# Reading a Nanobody Interface, One Mutation at a Time

The target is leucine rich repeat containing 20, or one domain of it, from Boreoeutheria. The binder is a nanobody.

Target sequence: MGNSALRAHVETAQKTGVFQLKDRGLTEFPSELQKLTSNLRTIDLSNNKIESLPPMIIGKFILLKSLSLNNNKLSMAFASGKVLLLISC

Starting nanobody sequence: QVQLVESGGGLVQAGGSLRLSCAASGSIFNIFSAGWYRQAPGKQRELVATIYSSGTPEYADSVKGRFTISRDNAKNTVYLQMNSLKPEDTAVYYCRHALRSRGILLFYWGQGTQVTVSS

Here is the predicted structure of the unmutated complex.
């Protein structure tokens, strides 16, 4: 995924509080979202290929109401025991 | 509907201890994680501690070794034991739960309890 496309989604999410990037083959949690921990209310990264999450990342999104990581590769990553076992089901 | 009610806050002298409780009620199922956050005047709310459904805890560096998060599943209650309190721990403490519903995490907040640590 190109930098300009991701930047545009990030800029939109900064205004709306909603970040949606589904069905894009993403292999990593977008690090750019860490700049939006005080903005985002909804994150939808479903139907990608994300294998792991940075430690403690979910808890840093203090305004988050909803997070979807459905249909990613998180169930293949064993356990820190923190996020992966429960989301993938 | 999910309701989170914090209790156990108060005024304590530096070096003292407090134990916070967060009782969850309503449609509680598939808890993914429970956590404690705090917000000091003029600052953003920050993560203090999280406990996952596995029982594994995580702590912010500023509280490691002094605070302990724990859970009593039978009572749907999460605790924060705060020892060796410092004036910089003064804040409103909030409980937060993440519940898993149809593969989505949904997040809920309590209303907060004040902790004041005097020097």

Numbering runs sequentially along each chain. The complexes are computed models, and every reported effect on binding likewise rests on a calculated interface score, not on an experiment.

The target's site was largely nonpolar, with leucines, isoleucines, Met56 and Val83, interrupted by polar residues such as Lys65, Ser66 and Ser68. The nanobody met it mainly through CDR3. There, the side chain of Arg96 hydrogen-bonded to the target's backbone at Phe61 and Leu64, while the backbones of Leu105 and Phe107 paired with those of the target's Leu67 and Lys65. Phe32 in CDR1, Tyr52, Ser54 and Glu58 in CDR2, and the framework residues Tyr37, Gln44, Leu47 and Trp109 completed the contact.

Each mutant below was built on the best design so far, called the parent.

## 1. S53T + Y59H

Both mutations fell in CDR2. The nanobody's Ser53 had no lasting contact with the target, and its Tyr59 only grazed the target's Met56. Taken together, S53T + Y59H appeared to be neutral for predicted binding, and the parent was kept. Thr53 brushed the target's Gly81 and His59 still grazed Met56. Both positions probably sat too far out at the edge to matter much.

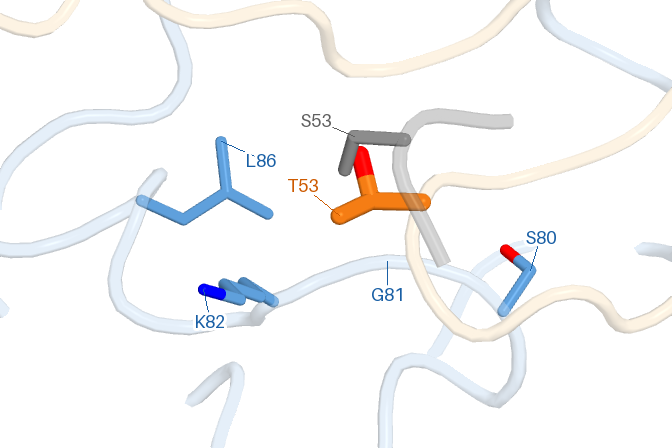
Close-up of S53T near the target's Ser80, Gly81, Lys82 and Leu86, with the old side chain in gray, the new one in orange and the target's residues in blue. Dashes in these pictures mark polar contacts in a single prediction; the text counts only contacts that most of the models share.

## 2. Y52F

Tyr52, in the nanobody's CDR2, lay against the target's Lys82. Carrying Y52F, the binder was predicted to attach to the target with about equal firmness, so the parent stayed. Phe52 rested on the target's Val83 instead. Losing the hydroxyl probably cost little because the aromatic ring still found a partner.

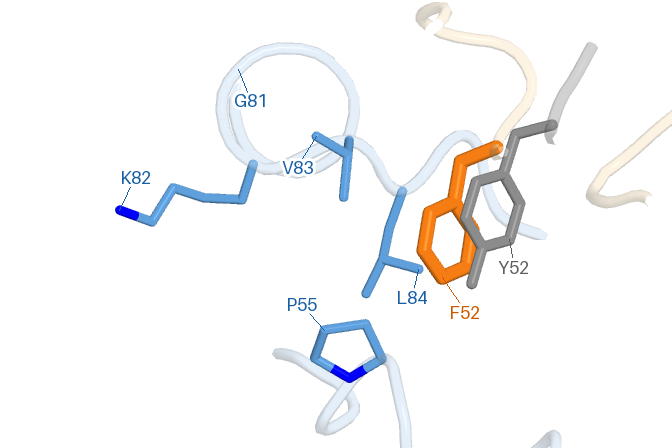
Close-up of Y52F with the target's Pro55, Gly81, Lys82, Val83 and Leu84.

## 3. F32R + F107I

Phe32 in CDR1 rested on the target's Val83. Phe107 in CDR3 covered the target's Ile58, Leu64, Lys65 and Ser66, and its backbone paired with that of Lys65. With F32R + F107I, the predicted association of this binder with the target seemed to deteriorate, and the parent was retained. Arg32 hydrogen-bonded to the target's backbone at Leu85 and Ser88, yet Ile107 kept only Leu64 and Lys65. Loss of aromatic surface may have outweighed the new bonds, though the pair cannot be separated here.

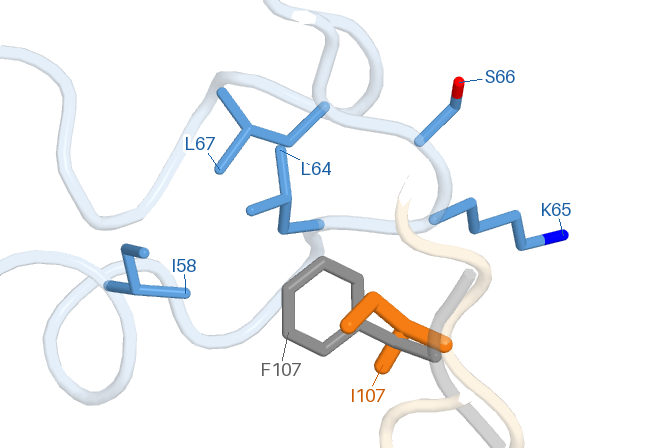
Close-up of F107I with the target's Ile58, Leu64, Lys65, Ser66 and Leu67.

## 4. S53A

The nanobody's Ser53 was mutated again, this time to alanine; it still had no lasting partner on the target. Taken on its own, S53A appeared to be neutral for predicted binding, and the parent did not change. Ala53 made no lasting contact either. A small side chain that touched little was probably replaced by another that did the same.

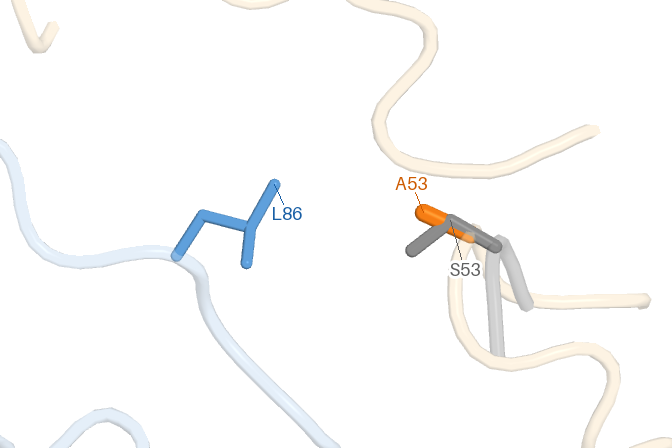
Close-up of S53A beside the target's Leu86.

## 5. R96E

Arg96, in CDR3, hydrogen-bonded through its side chain to the target's backbone at Phe61 and Leu64, and it lay along Ile62. Carrying R96E, the binder was predicted to attach to the target far less firmly, and the parent stood. The model offered no trustworthy placement, so no new contacts can be read. Reversing the charge probably removed the interactions that arginine had supplied.

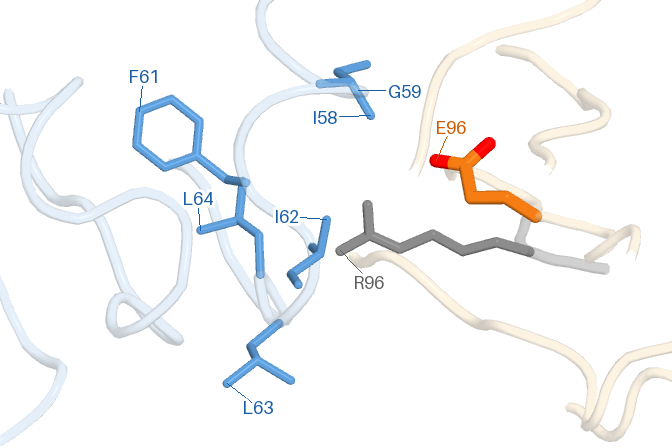
Close-up of R96E with the target's Ile58, Gly59, Phe61, Ile62, Leu63 and Leu64.

## 6. L105R

Leu105, also in CDR3, rested on the target's Leu67 and Ile87, while its backbone hydrogen-bonded with that of Leu67. With L105R, the predicted association of this binder with the target seemed to deteriorate greatly, and the parent was kept. Again the modelled position could not be relied on. A long, charged side chain was probably a poor match for this nonpolar spot.

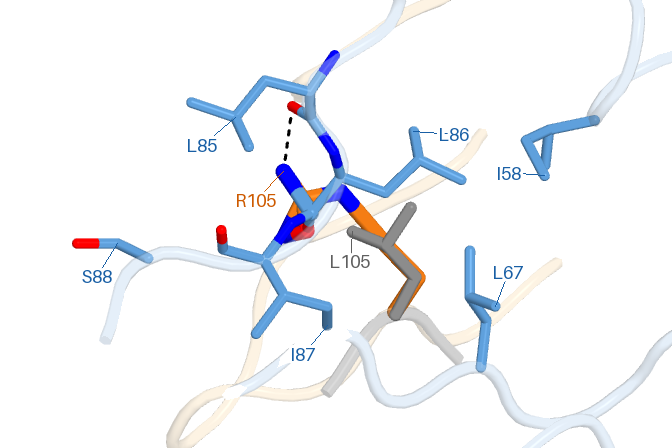
Close-up of L105R with the target's Ile58, Leu67, Leu85, Leu86, Ile87 and Ser88.

## 7. G103D

Gly103, near the tip of CDR3, skimmed the target's residues from Leu67 to Asn70, and Ile87. Taken on its own, G103D appeared to be neutral for predicted binding, leaving the parent in place. Asp103 rested on the target's Asn70, and its backbone paired with that of Leu69. Elsewhere, Arg100 lost its hydrogen bond to the backbone of the target's Leu86 but met Phe78. The gains and losses may simply have balanced.

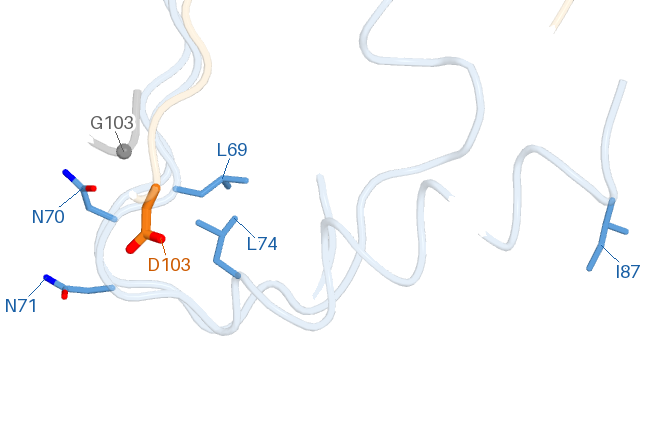
Close-up of G103D with the target's Leu69, Asn70, Asn71, Leu74 and Ile87.

## 8. F107E

This mutation returned to Phe107, whose ring covered the target's Ile58, Leu64, Lys65 and Ser66. Carrying F107E, the binder was predicted to attach to the target much less firmly, and the parent remained. No dependable arrangement emerged from the model. Although Lys65 lay nearby, a negative charge probably could not replace the nonpolar surface of the ring.

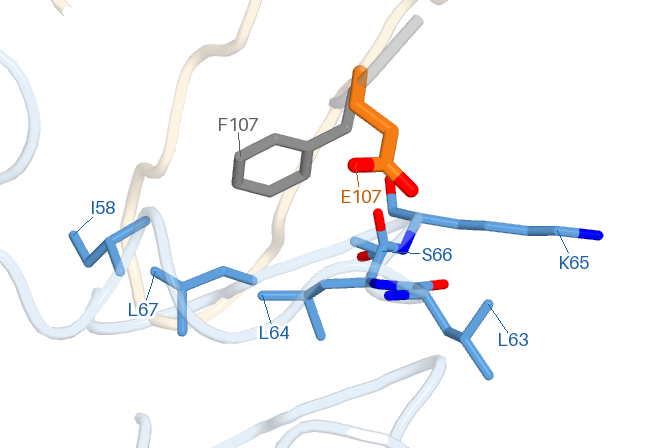
Close-up of F107E, laid onto the parent's pose, with the target's Ile58, Leu63, Leu64, Lys65, Ser66 and Leu67.

## 9. F32L

Phe32, in CDR1, was mutated alone; in the parent it lay against the target's Val83. With F32L, the predicted association of this binder with the target seemed to deteriorate, and the parent was retained. Leu32 met the target's Leu85 instead, and the nanobody's Leu47 lost its contact with Gly59. Leucine is nonpolar too, but its smaller, nonaromatic side chain perhaps covered the surface less well.

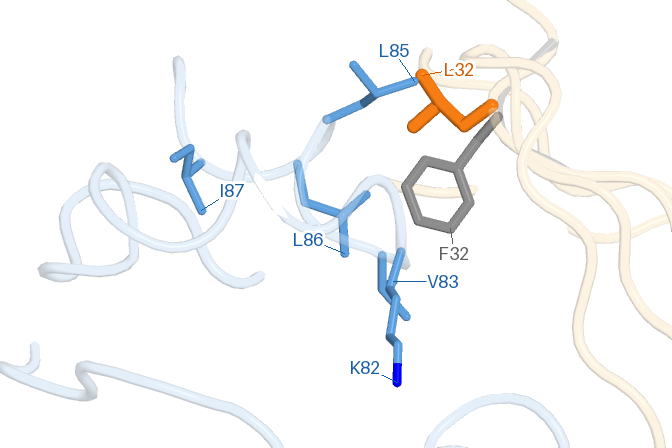
Close-up of F32L with the target's Lys82, Val83, Leu85, Leu86 and Ile87.

## 10. R96W

Here Arg96, with its side-chain hydrogen bonds to the target's backbone at Phe61 and Leu64, became tryptophan. Taken on its own, R96W appeared to disfavor predicted binding strongly, and the parent stayed. The mutant's pose was too uncertain to interpret. Size and aromaticity probably could not make up for arginine's charge and hydrogen bonds.

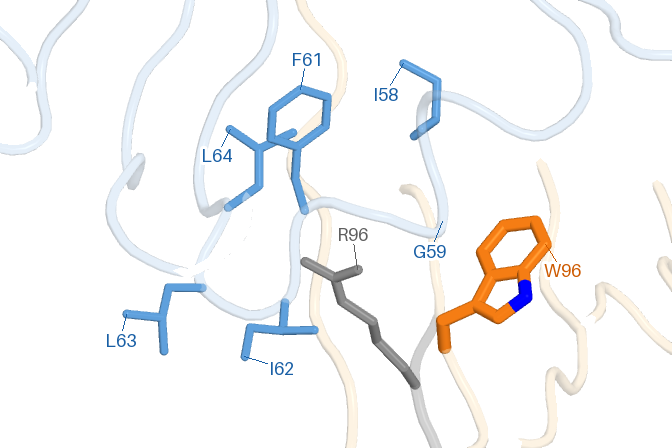
Close-up of R96W with the target's Ile58, Gly59, Phe61, Ile62, Leu63 and Leu64.

## 11. Y52F + R96Q

Tyr52 lay against the target's Lys82, while Arg96 held the backbone at Phe61 and Leu64. Carrying Y52F + R96Q, the binder was predicted to attach to the target far less firmly, so the parent was unchanged. The interface could not be modelled with confidence. Since Y52F alone had been neutral, R96Q was the likelier cause: glutamine is polar, but shorter and uncharged.

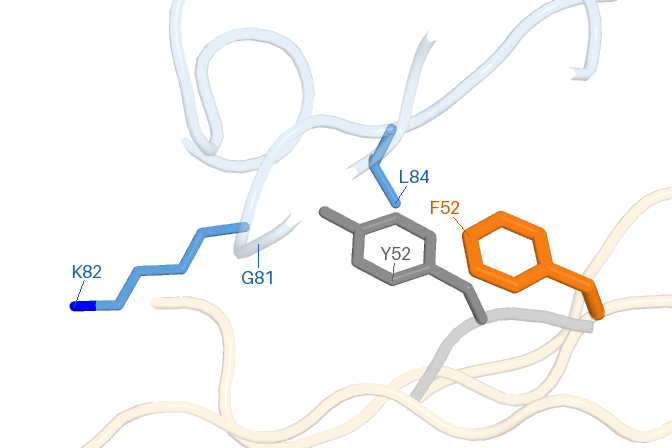
Close-up of Y52F with the target's Gly81, Lys82 and Leu84.

## 12. R96F + R100V

Two CDR3 arginines were replaced. Arg96 made the contacts already described, and Arg100 hydrogen-bonded to the target's backbone at Leu86 while resting on Leu86 and Ile87. With R96F + R100V, the predicted association of this binder with the target seemed to deteriorate severely, and the parent was kept. No contacts could be assigned reliably. Loss of Arg96 would suffice to explain the drop, given the earlier mutants, but the share of R100V remained unknown.

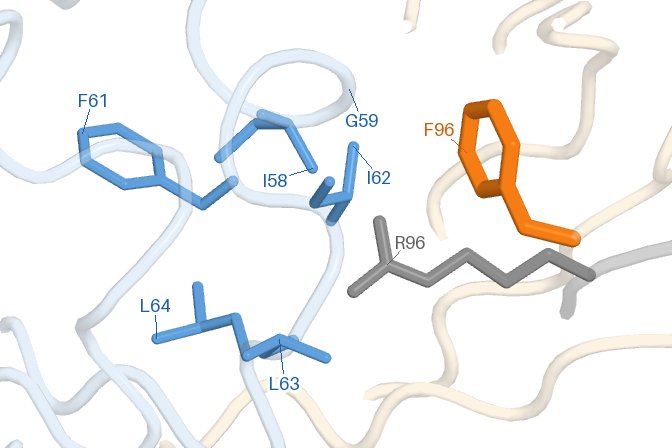
Close-up of R96F with the target's Ile58, Gly59, Phe61, Ile62, Leu63 and Leu64.

## 13. R100L

Now Arg100 was mutated alone, putting at stake its hydrogen bond to the backbone of the target's Leu86 and its packing on Leu86 and Ile87. Taken on its own, R100L appeared to favor predicted binding, and this mutant became the new parent. Leu100 itself made no lasting contact. Nearby, the backbone of Gly103 paired with that of the target's Leu69, and Ile104 met Ser68. Removing a charge beside nonpolar residues may have helped, but the contacts do not fully explain the gain.

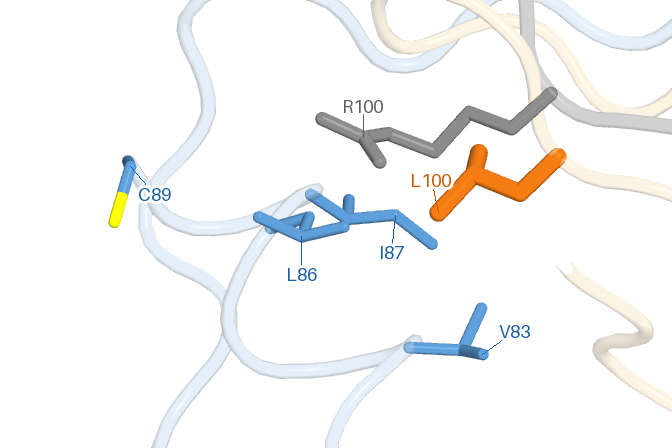
Close-up of R100L with the target's Val83, Leu86, Ile87 and Cys89.

## 14. Y52F

The same CDR2 mutation was repeated on the new parent, where Tyr52 only brushed the target's Pro55. Carrying Y52F, the binder was predicted to attach to the target with much the same firmness, and the parent stayed. Phe52 settled on the target's Val83. That nonpolar contact probably added little overall.

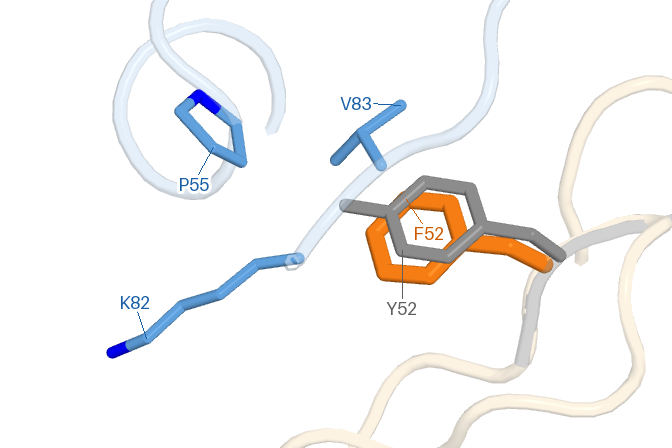
Close-up of Y52F with the target's Pro55, Lys82 and Val83.

## 15. S53G + R102Y

Ser53 in CDR2 skimmed the target's Gly81, and Arg102 in CDR3 skimmed Asn70. With S53G + R102Y, the predicted association of this binder with the target seemed to hold, and the parent was retained. Gly53 came near Leu86, and Tyr102 still only grazed Asn70. Neither side chain appeared to carry much of the interface, before or after.

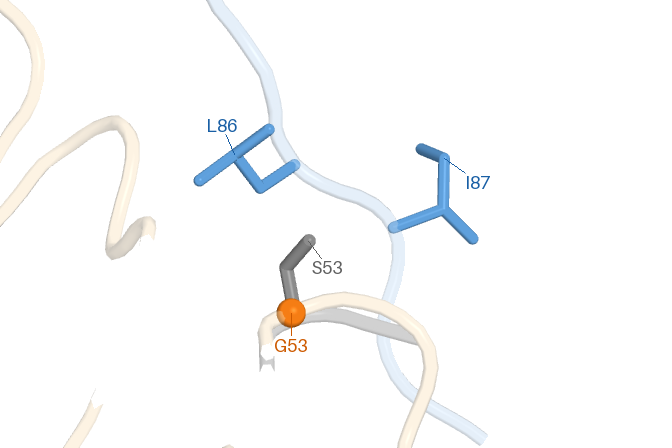
Close-up of S53G, with the old binder laid onto the new pose, near the target's Leu86 and Ile87.

## 16. E58I + I104T

Glu58, in CDR2, lay against the target's Met56, and Ile104, in CDR3, rested on Ser68. Taken together, E58I + I104T appeared to favor predicted binding, and the double mutant became the parent. Ile58 only grazed Met56. Thr104 stayed on Ser68 and gained a side-chain hydrogen bond to it, whereas Phe107 lost Ile58 and Ser66. A polar threonine beside a polar serine is a plausible source of the gain, but the two mutations were never separated.

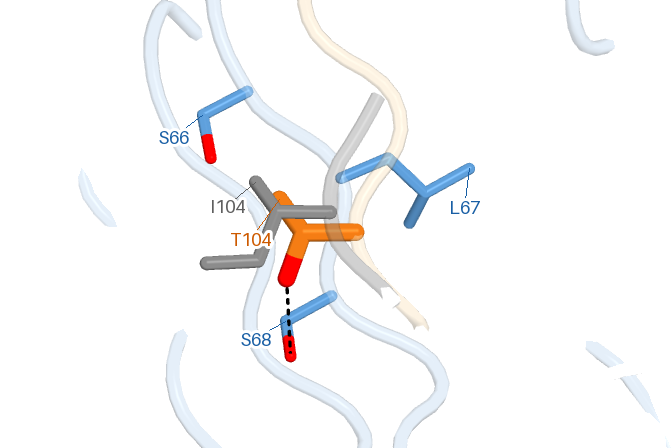
Close-up of I104T with the target's Ser66, Leu67 and Ser68.

## 17. Y52G + L100A

In this parent, Tyr52 rested on the target's Val83 and Leu100 grazed Leu86 and Ile87. Carrying Y52G + L100A, the binder was predicted to attach to the target about as firmly as before, and the parent stayed. The pose shifted: Gly52 brushed Leu86, Ala100 met Phe78, and Phe107 regained Ile58. These new contacts may have offset the loss of the tyrosine ring.

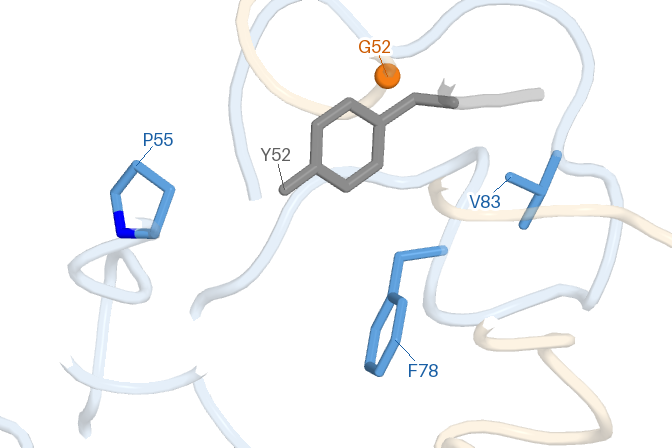
Close-up of Y52G with the target's Pro55, Phe78 and Val83.

## 18. T56H + R96G

Thr56, in CDR2, skimmed the target's Gly81, and Arg96 kept its hydrogen bonds to the backbone at Phe61 and Leu64. With T56H + R96G, the predicted association of this binder with the target seemed to deteriorate drastically, and the parent was kept. His56 rested on Val83, but Gly96 held nothing lasting. Glycine has no side chain to replace arginine's bonds, which probably accounts for much of the loss.

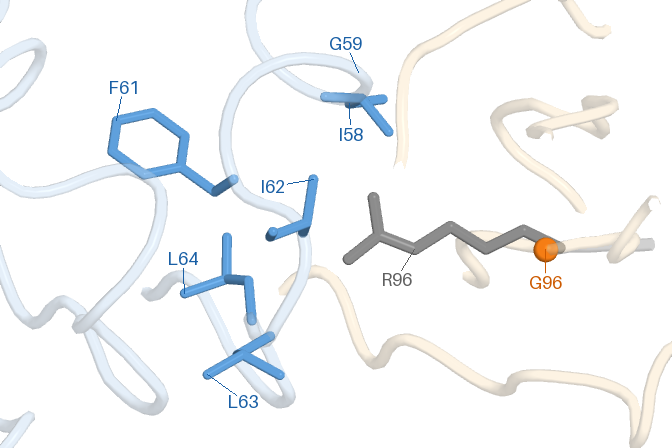
Close-up of R96G with the target's Ile58, Gly59, Phe61, Ile62, Leu63 and Leu64.

## 19. Y52M + S54D

Tyr52 lay on the target's Val83, and its CDR2 neighbor Ser54 had no lasting contact. Taken together, Y52M + S54D appeared to be neutral for predicted binding, and the parent stood. Met52 grazed Pro55 and Gly81, while Asp54 rested on Lys82. Opposite charges there may have compensated for the weaker contact at position 52.

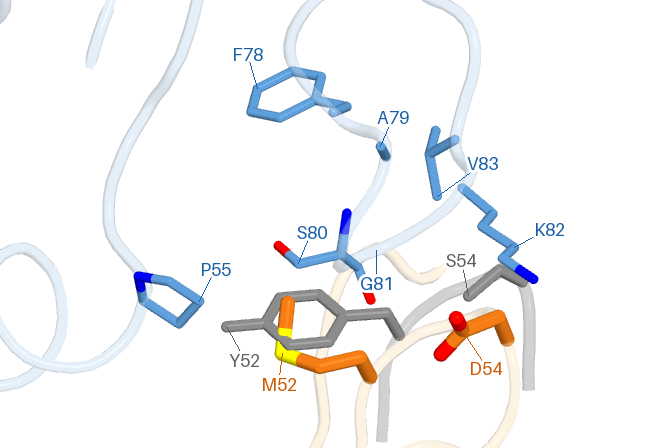
Close-up of Y52M + S54D with the target's Pro55, Phe78, Ala79, Ser80, Gly81, Lys82 and Val83.

## The best design

The overall best was the E58I + I104T mutant, which also carried R100L. Its predicted binding was far better than that of the starting nanobody.

Final nanobody sequence: QVQLVESGGGLVQAGGSLRLSCAASGSIFNIFSAGWYRQAPGKQRELVATIYSSGTPIYADSVKGRFTISRDNAKNTVYLQMNSLKPEDTAVYYCRHALLSRGTLLFYWGQGTQVTVSS

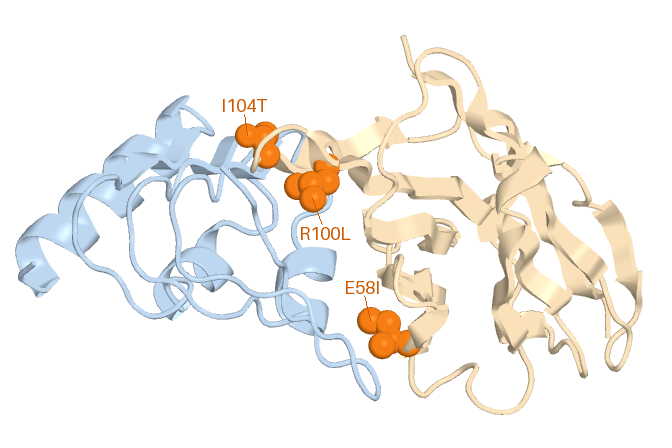
The whole final complex, with the target in pale blue, the binder in pale orange and the side chains that differ from the start as orange spheres.

## What this target wants from a binder

The predictions favor a CDR3 that carries most of the interface. Position 96 calls for arginine, able to reach the target's backbone at Phe61 and Leu64: glutamate and tryptophan failed alone, and glutamine, phenylalanine and glycine failed in combinations. Position 105 favors a nonpolar side chain such as leucine over arginine. Position 107 favors phenylalanine over glutamate, while isoleucine there was tested only alongside F32R. In CDR1, position 32 favors phenylalanine over leucine.

At position 100, leucine was preferred to arginine, and alanine was tolerated alongside Y52G. Threonine at 104 suits the target's Ser68, but its benefit remains tied to isoleucine at 58. Positions 52 and 53 tolerated every change tried, so they offer room for variation rather than obvious gains. The main things to avoid are losing Arg96 and placing a charge at position 105 or a negative charge at position 107.